The target was the polymerase beta nucleotidyltransferase domain-containing protein of Lachnospira eligens: MSADKGAILNMKYNLPDRILREIVSFAKEHSITKIILFGSRARGTNTERSDIDIAVYGGDFDGFYWDVKEKTHSLLMFDIVQADVSISDELKEEIEKDGVVIYEKA

The starting design was a helical minibinder of 73 residues: VPPSPRVRRRIRRRARNHRALRRLARRLPPEAEIAAFIRRRLRRARRRGQTRRVRIEAAILLAIFRERQAQAQ

Predicted structure:
Amino acid sequence: MSADKGAILNMKYNLPDRILREIVSFAKEHSITKIILFGSRARGTNTERSDIDIAVYGGDFDGFYWDVKEKTHSLLMFDIVQADVSISDELKEEIEKDGVVIYEKA
Amino acid sequence: VPPSPRVRRRIRRRARNHRALRRLARRLPPEAEIAAFIRRRLRRARRRGQTRRVRIEAAILLAIFRERQAQAQ
Repeated sequence: MSADKGAILNMKYNLPDRILREIVSFAKEHSITKIILFGSRARGTNTERSDIDIAVYGGDFDGFYWDVKEKTHSLLMFDIVQADVSISDELKEEIEKDGVVIYEKA
Repeated sequence: VPPSPRVRRRIRRRARNHRALRRLARRLPPEAEIAAFIRRRLRRARRRGQTRRVRIEAAILLAIFRERQAQAQ
């Protein structure tokens, strides 16, 4: 993750840099291929206390899921969706409309 | 139908480590507010088509809450 992209995500989407670094570290550890931010933070309608909604593709999803839930230094709730399996049409549309790629494996 | 002993052990282990839910459990006063919180999260999960892990998190929250009640009295 380049410093410029992290700063943009922090400023534009209110996504703290420490949280982003932890998410990226867990993503690499579990061979995740892509993570998309969605929900109120991606739309710019969030509060500081809003959940962090992420759609996650590939890799060891369960390992990533529980590492984020148990090991991040975040006081916020994460809503983590496995996006490379069947998801509702409503969620698919939300990701397509508002989604912001925050991690993609090179 | 109650969860298996293996599932119960996993729930207890995750309850010890779940930072966000442990903080939430400290701040939630009556059982009705916990039920409302769980209902809201399950409703969202149903709209998204993925409820299994959210049901596990609900069990984790209830386990944490029961643990704290037992410690208080």

The site combined acidic and hydrophobic surfaces. On the target, an aromatic patch of F61, Y65 and W66 lay beside D62, K69 and E70, followed by a loop carrying L75 and M77. Its D51, D53 and D79 formed an acidic group, which faced arginines of the binder's third helix. All structures and effects on binding described here were computed rather than measured, and may be mistaken. Each design was made from, and compared with, the best so far, called the parent sequence.

The first design, R47E, reversed the charge of a third-helix arginine whose backbone hydrogen-bonded to target S88. The replacement was predicted to weaken binding, and the binder could not be placed reliably. A glutamate may have been unwelcome near the target's acidic E90.

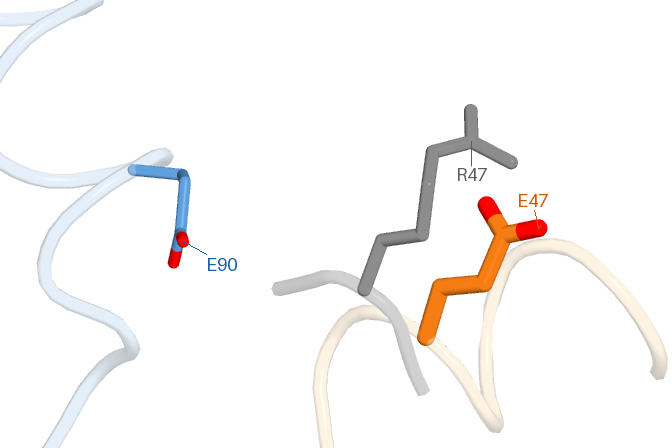
Binder replacement R47E beside target E90, with the old side chain in gray, the new one in orange and target residues in blue. Each close-up shows one of several predicted models, with close polar atoms joined by dashes; the text counts only contacts that most of the models share.

In R14K/R47A/I56M, the same arginine changed along with binder R14 and I56. Both had rested against target W66, and R14 had also formed a salt bridge with target E70. Predicted affinity fell. No dependable binding arrangement emerged, so the loss could not be traced to a particular replacement.

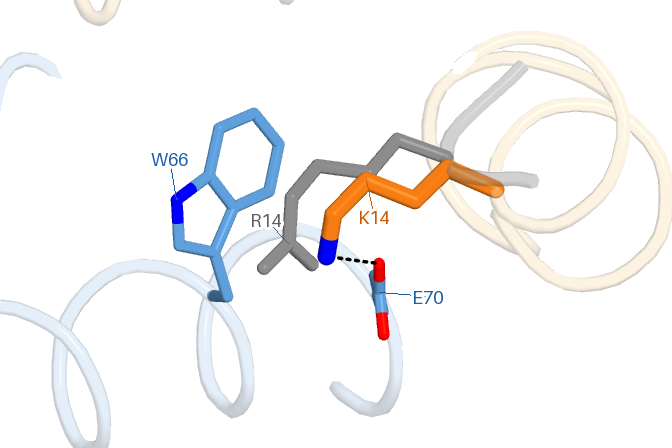
R14K with target W66 and E70.

R8Q/H18N/A32P altered a loop histidine that lay against target K69, plus two helical residues without lasting target contacts. This design was predicted to bind more weakly, and its position was uncertain. Proline can disturb a helix, but its effect was not separated from the others.

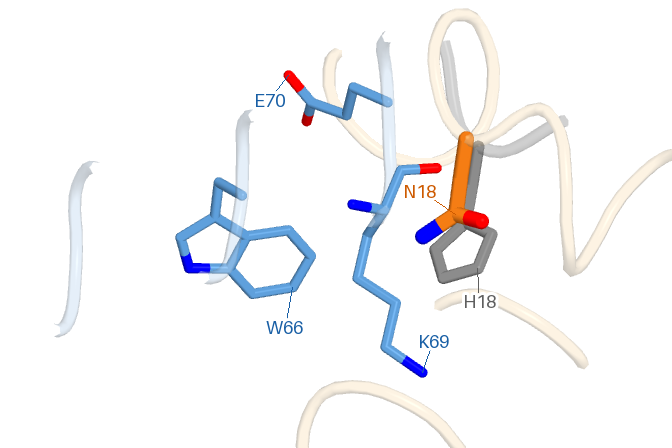
H18N with target W66, K69 and E70.

R14M/R44K/Q50Y changed R14 again, together with R44, which paired with target D51 and D79, and Q50, which hydrogen-bonded to the backbone of target Q82. The replacements were predicted to weaken binding. The modelled complex was unreliable, although one plausible cost was that methionine could not form a salt bridge with target E70.

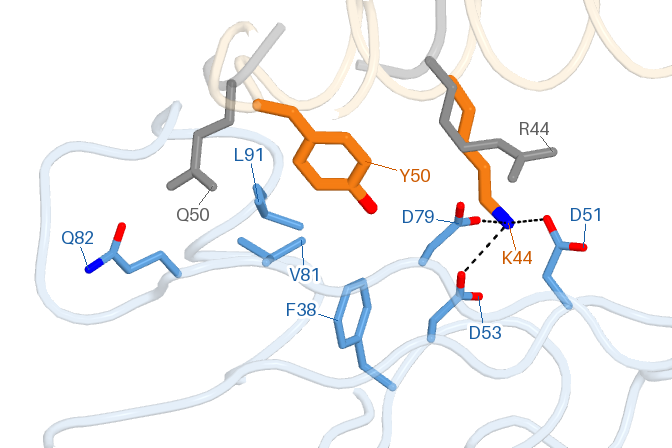
Q50Y and R44K with target residues including D51, D79 and Q82.

R23A/R41M/E57G involved three helices. Binder R23 had touched target L75, R41 had sat near the like charge of target K69, and E57 had paired with that lysine and hydrogen-bonded to target Y65. Predicted affinity fell sharply, with no trustworthy placement. Glycine would remove those polar bonds and could loosen the fourth helix, perhaps outweighing any relief of repulsion at position 41.

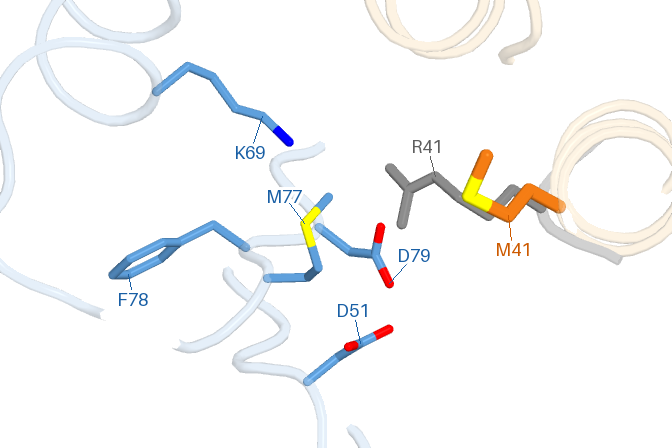
R41M, laid onto the parent's pose, with target residues including D51, K69 and D79.

R23H/R27Q replaced two arginines of the second helix, R23 against target L75 and R27 with no stable partner. The pair was predicted to strengthen binding greatly, and this became the parent sequence. H23 still touched target L75, and Q27 remained free. Elsewhere, binder R19 gained hydrogen bonds to the backbone of target K69 and T72, and contact with target E70. Less crowding of positive charge may have helped this region settle, though neither replacement could be credited alone.

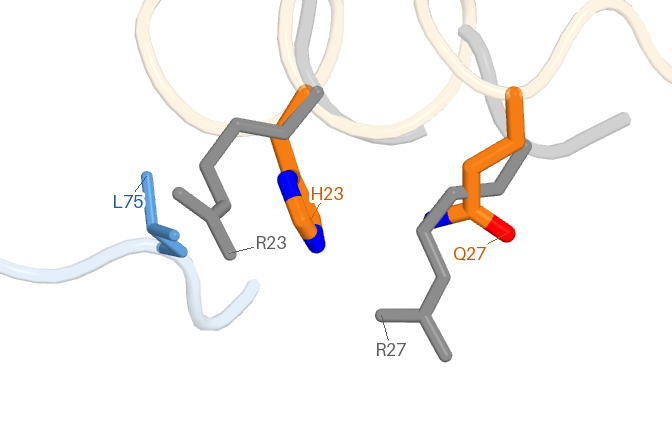
R23H and R27Q with target L75.

R14H/N17R/L21M changed the arginine that met target W66 and E70, an asparagine also lying against E70, and a leucine touching target M77. The design was predicted to bind much more weakly. It had no well-defined position on the target, so disruption of the first helix's contacts around target E70 was only a possible explanation.

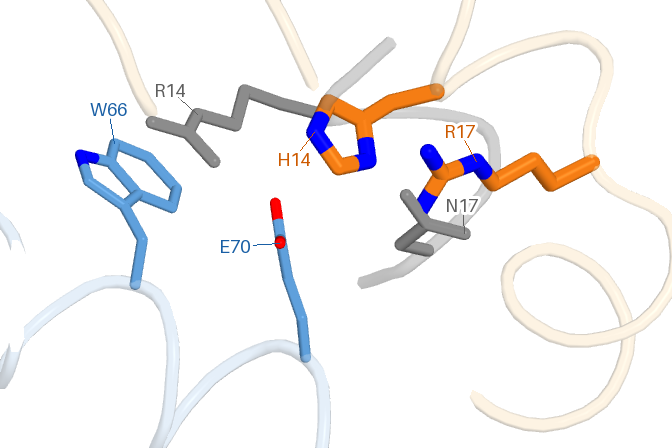
R14H and N17R, laid onto the parent's pose, with target W66 and E70.

R53H replaced a fourth-helix arginine that lay against target F61 and Y65, with a salt bridge to D62 and a hydrogen bond to Q82. Predicted affinity rose, and the replacement entered the parent sequence. H53 touched target F61, Y65 and W66 and hydrogen-bonded to D62, while neighboring binder R52 took over the salt bridge. Binder R48 also exchanged target D79 for E94. A compact ring probably suited the aromatic patch, especially as the nearby acid kept a charged partner.

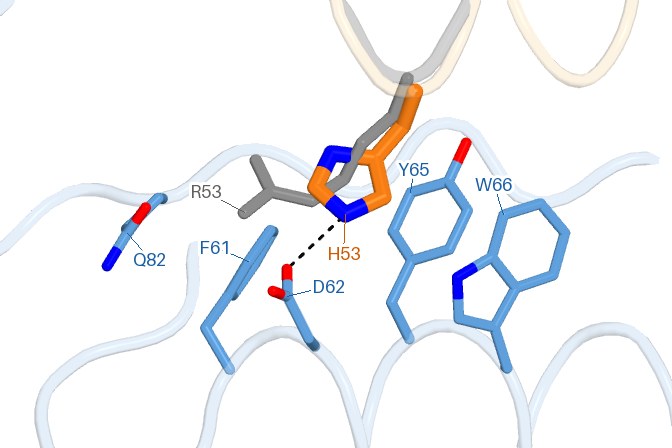
R53H with target F61, D62, Y65, W66 and Q82.

L24I/E33A altered residues in the second and third helices, neither in regular contact with the target. The pair was predicted to weaken binding. I24 reached target M77, a gain that did not explain the result. The cost may have lain within the binder, since isoleucine favors helices less than leucine does.

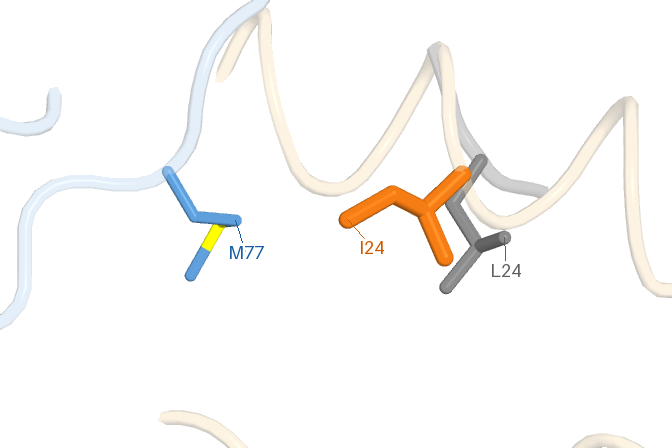
L24I with target M77.

H18Y put a larger ring at the loop position that rested on target K69. Predicted affinity fell. Y18 hydrogen-bonded to that lysine and reached target M77, and binder N17 gained a hydrogen bond to target E70. However, binder A20 lost its contact with M77, and binder R48 lost its bonds to target S88 and E94. The local gains may have been paid for across the wider interface.

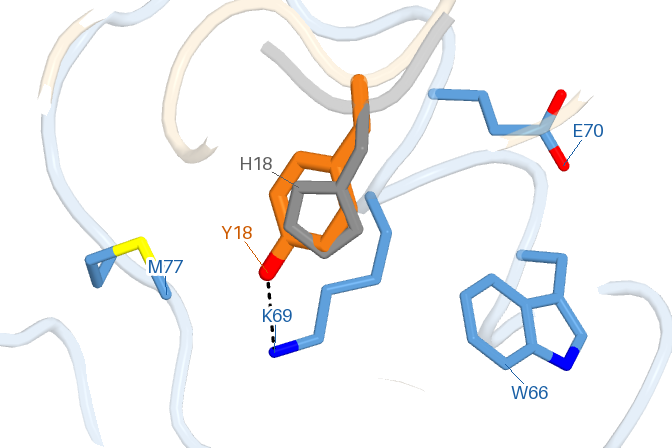
H18Y with target W66, K69, E70 and M77.

H18Y/A59H combined that tyrosine with a change at a fourth-helix alanine that had no steady partner. This design was predicted to bind more weakly. Y18 again met target K69 and M77, while H59 added no lasting contact. Binder A20 and R47 no longer rested against target M77 and E90, respectively, which suggested a similar trade.

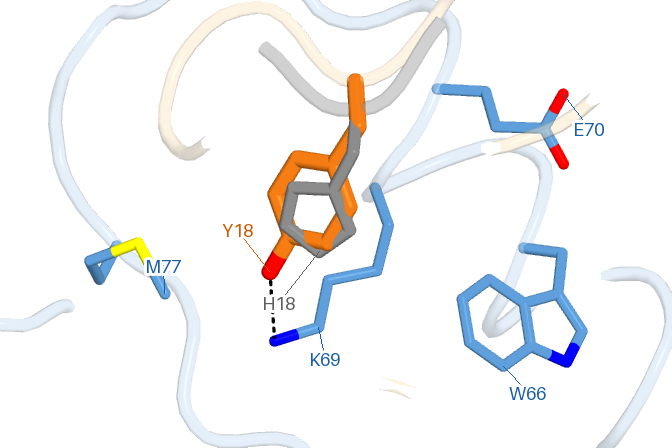
H18Y in the H18Y/A59H design, with target W66, K69, E70 and M77.

I11V/H18Y paired the tyrosine with a shorter side chain in the first helix, where I11 had made no persistent target contact. Predicted affinity fell steeply. Y18 bonded to target K69 without reaching M77, and binder R47 lost its salt bridge to target E90. V11 stayed off the target, so any contribution from it was probably indirect, perhaps through the binder's internal packing.

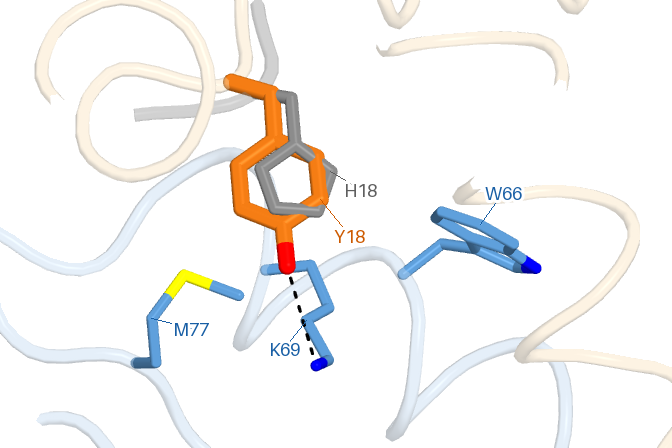
H18Y in the I11V/H18Y design, with target W66, K69 and M77.

Q50T shortened the loop glutamine that lay against target Q82 and hydrogen-bonded to its backbone. The replacement was predicted to weaken binding. T50 touched target V81 instead, and the contacts of binder R47 and R48 rearranged. Threonine was probably too short to preserve the glutamine's hydrogen bond.

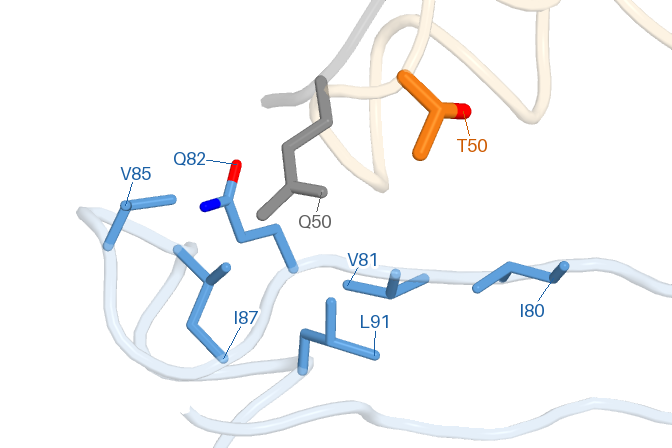
Q50T with target residues including V81 and Q82.

R41Y/R47N/R48L removed three arginines from the third helix. In the parent sequence, R41 paired with target D79, R47 with target E90, and R48 with target D53 and E94 while lying against F38 and L91. The design was predicted to bind far more weakly. Y41 touched target M77, N47 only grazed target S88, and L48 met target V81 and L91. These neutral contacts apparently could not substitute for salt bridges on so acidic a surface.

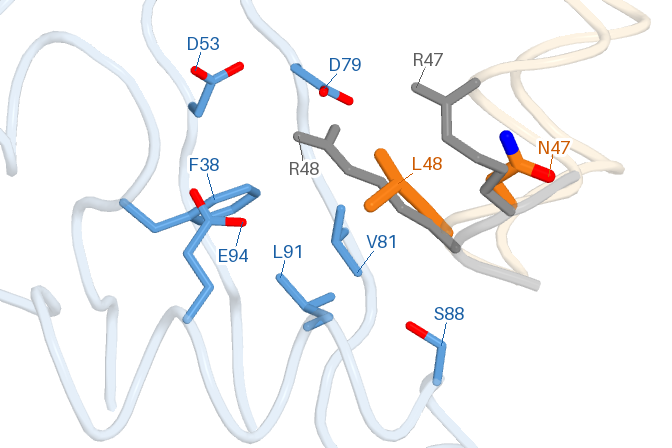
R48L and R47N with target residues including D53, V81, S88, L91 and E94.

H18Y/F65W enlarged both the loop residue beside target K69 and binder F65, which had no regular target contact. Predicted affinity fell. Y18 touched target W66 and bonded to K69, but binder W65 found no partner, and binder R47 lost its hold on target E90. That distant loss may again have offset the tyrosine's gains.

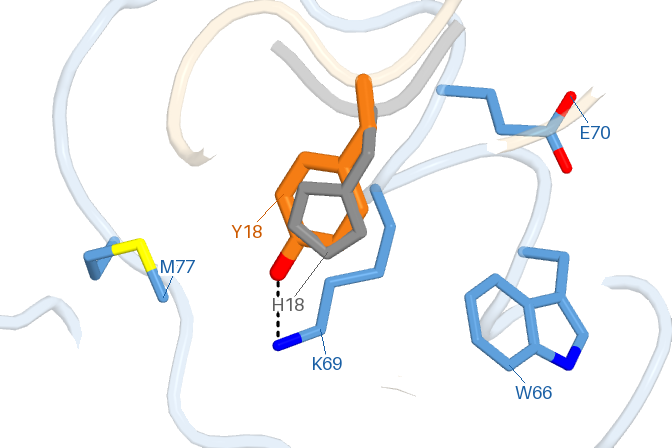
H18Y in the H18Y/F65W design, with target W66, K69, E70 and M77.

H18Y/P30S/I56M joined the tyrosine to replacements of a loop proline without stable target contacts and the isoleucine resting on target W66. This design was predicted to bind more tightly, and all three replacements were kept. Y18 met target K69 and M77, M56 stayed against target W66, and S30 remained free. Binder R13 and N17 gained bonds to target E70, while binder R48 left target D53 and took over target D79 from R41. Since H18Y alone had lowered predicted affinity, the benefit presumably depended on P30S, I56M or both, perhaps through a more flexible loop or side chain.

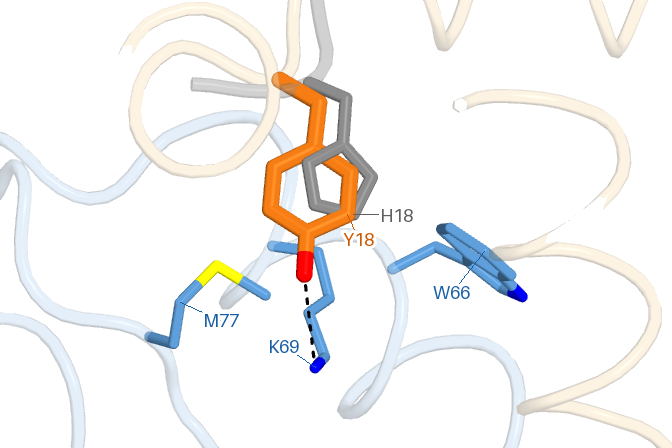
H18Y in the H18Y/P30S/I56M design, with target W66, K69 and M77.

The best design overall carried H18Y/R23H/R27Q/P30S/R53H/I56M. Its interface was modelled with confidence, and it was predicted to bind far more tightly than the starting design: VPPSPRVRRRIRRRARNYRALRHLARQLPSEAEIAAFIRRRLRRARRRGQTRHVRMEAAILLAIFRERQAQAQ

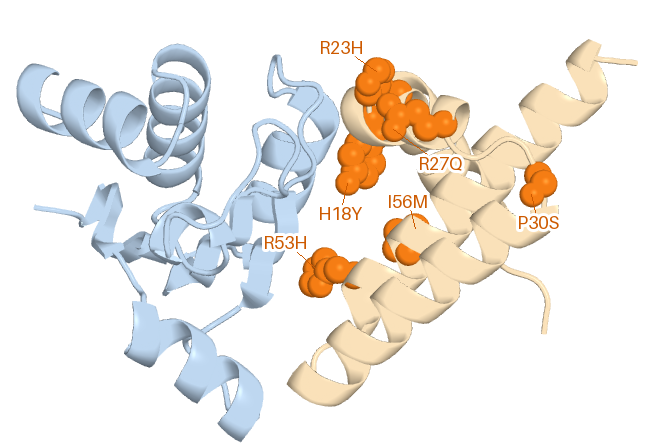
The whole final complex, with the target in pale blue, the binder in pale orange and side chains that differ from the start as orange spheres.

For this target, the predictions favored positive charge where it had an acidic partner. Binder arginines 41, 44, 47 and 48 faced target D51, D79, E90 and E94, binder R13 and R14 paired with target E70, and binder R52 with target D62. The aromatic patch was best served by a compact histidine at binder position 53, with hydrophobic residues at 56 and 60. Binder A20, L21 and H23 covered target L75 and M77, from a helix that fared better with fewer arginines. Binder Q50 supplied the polar reach to target Q82, and binder E57 the acid for target Y65 and K69.

The predictions disfavored stripping or reversing the third helix's charge, shortening Q50, and the combinations that replaced R14 or put glycine at 57. Tyrosine at binder position 18 was favored only alongside P30S/I56M, so a new local contact had to be judged against what happened to the rest of the interface.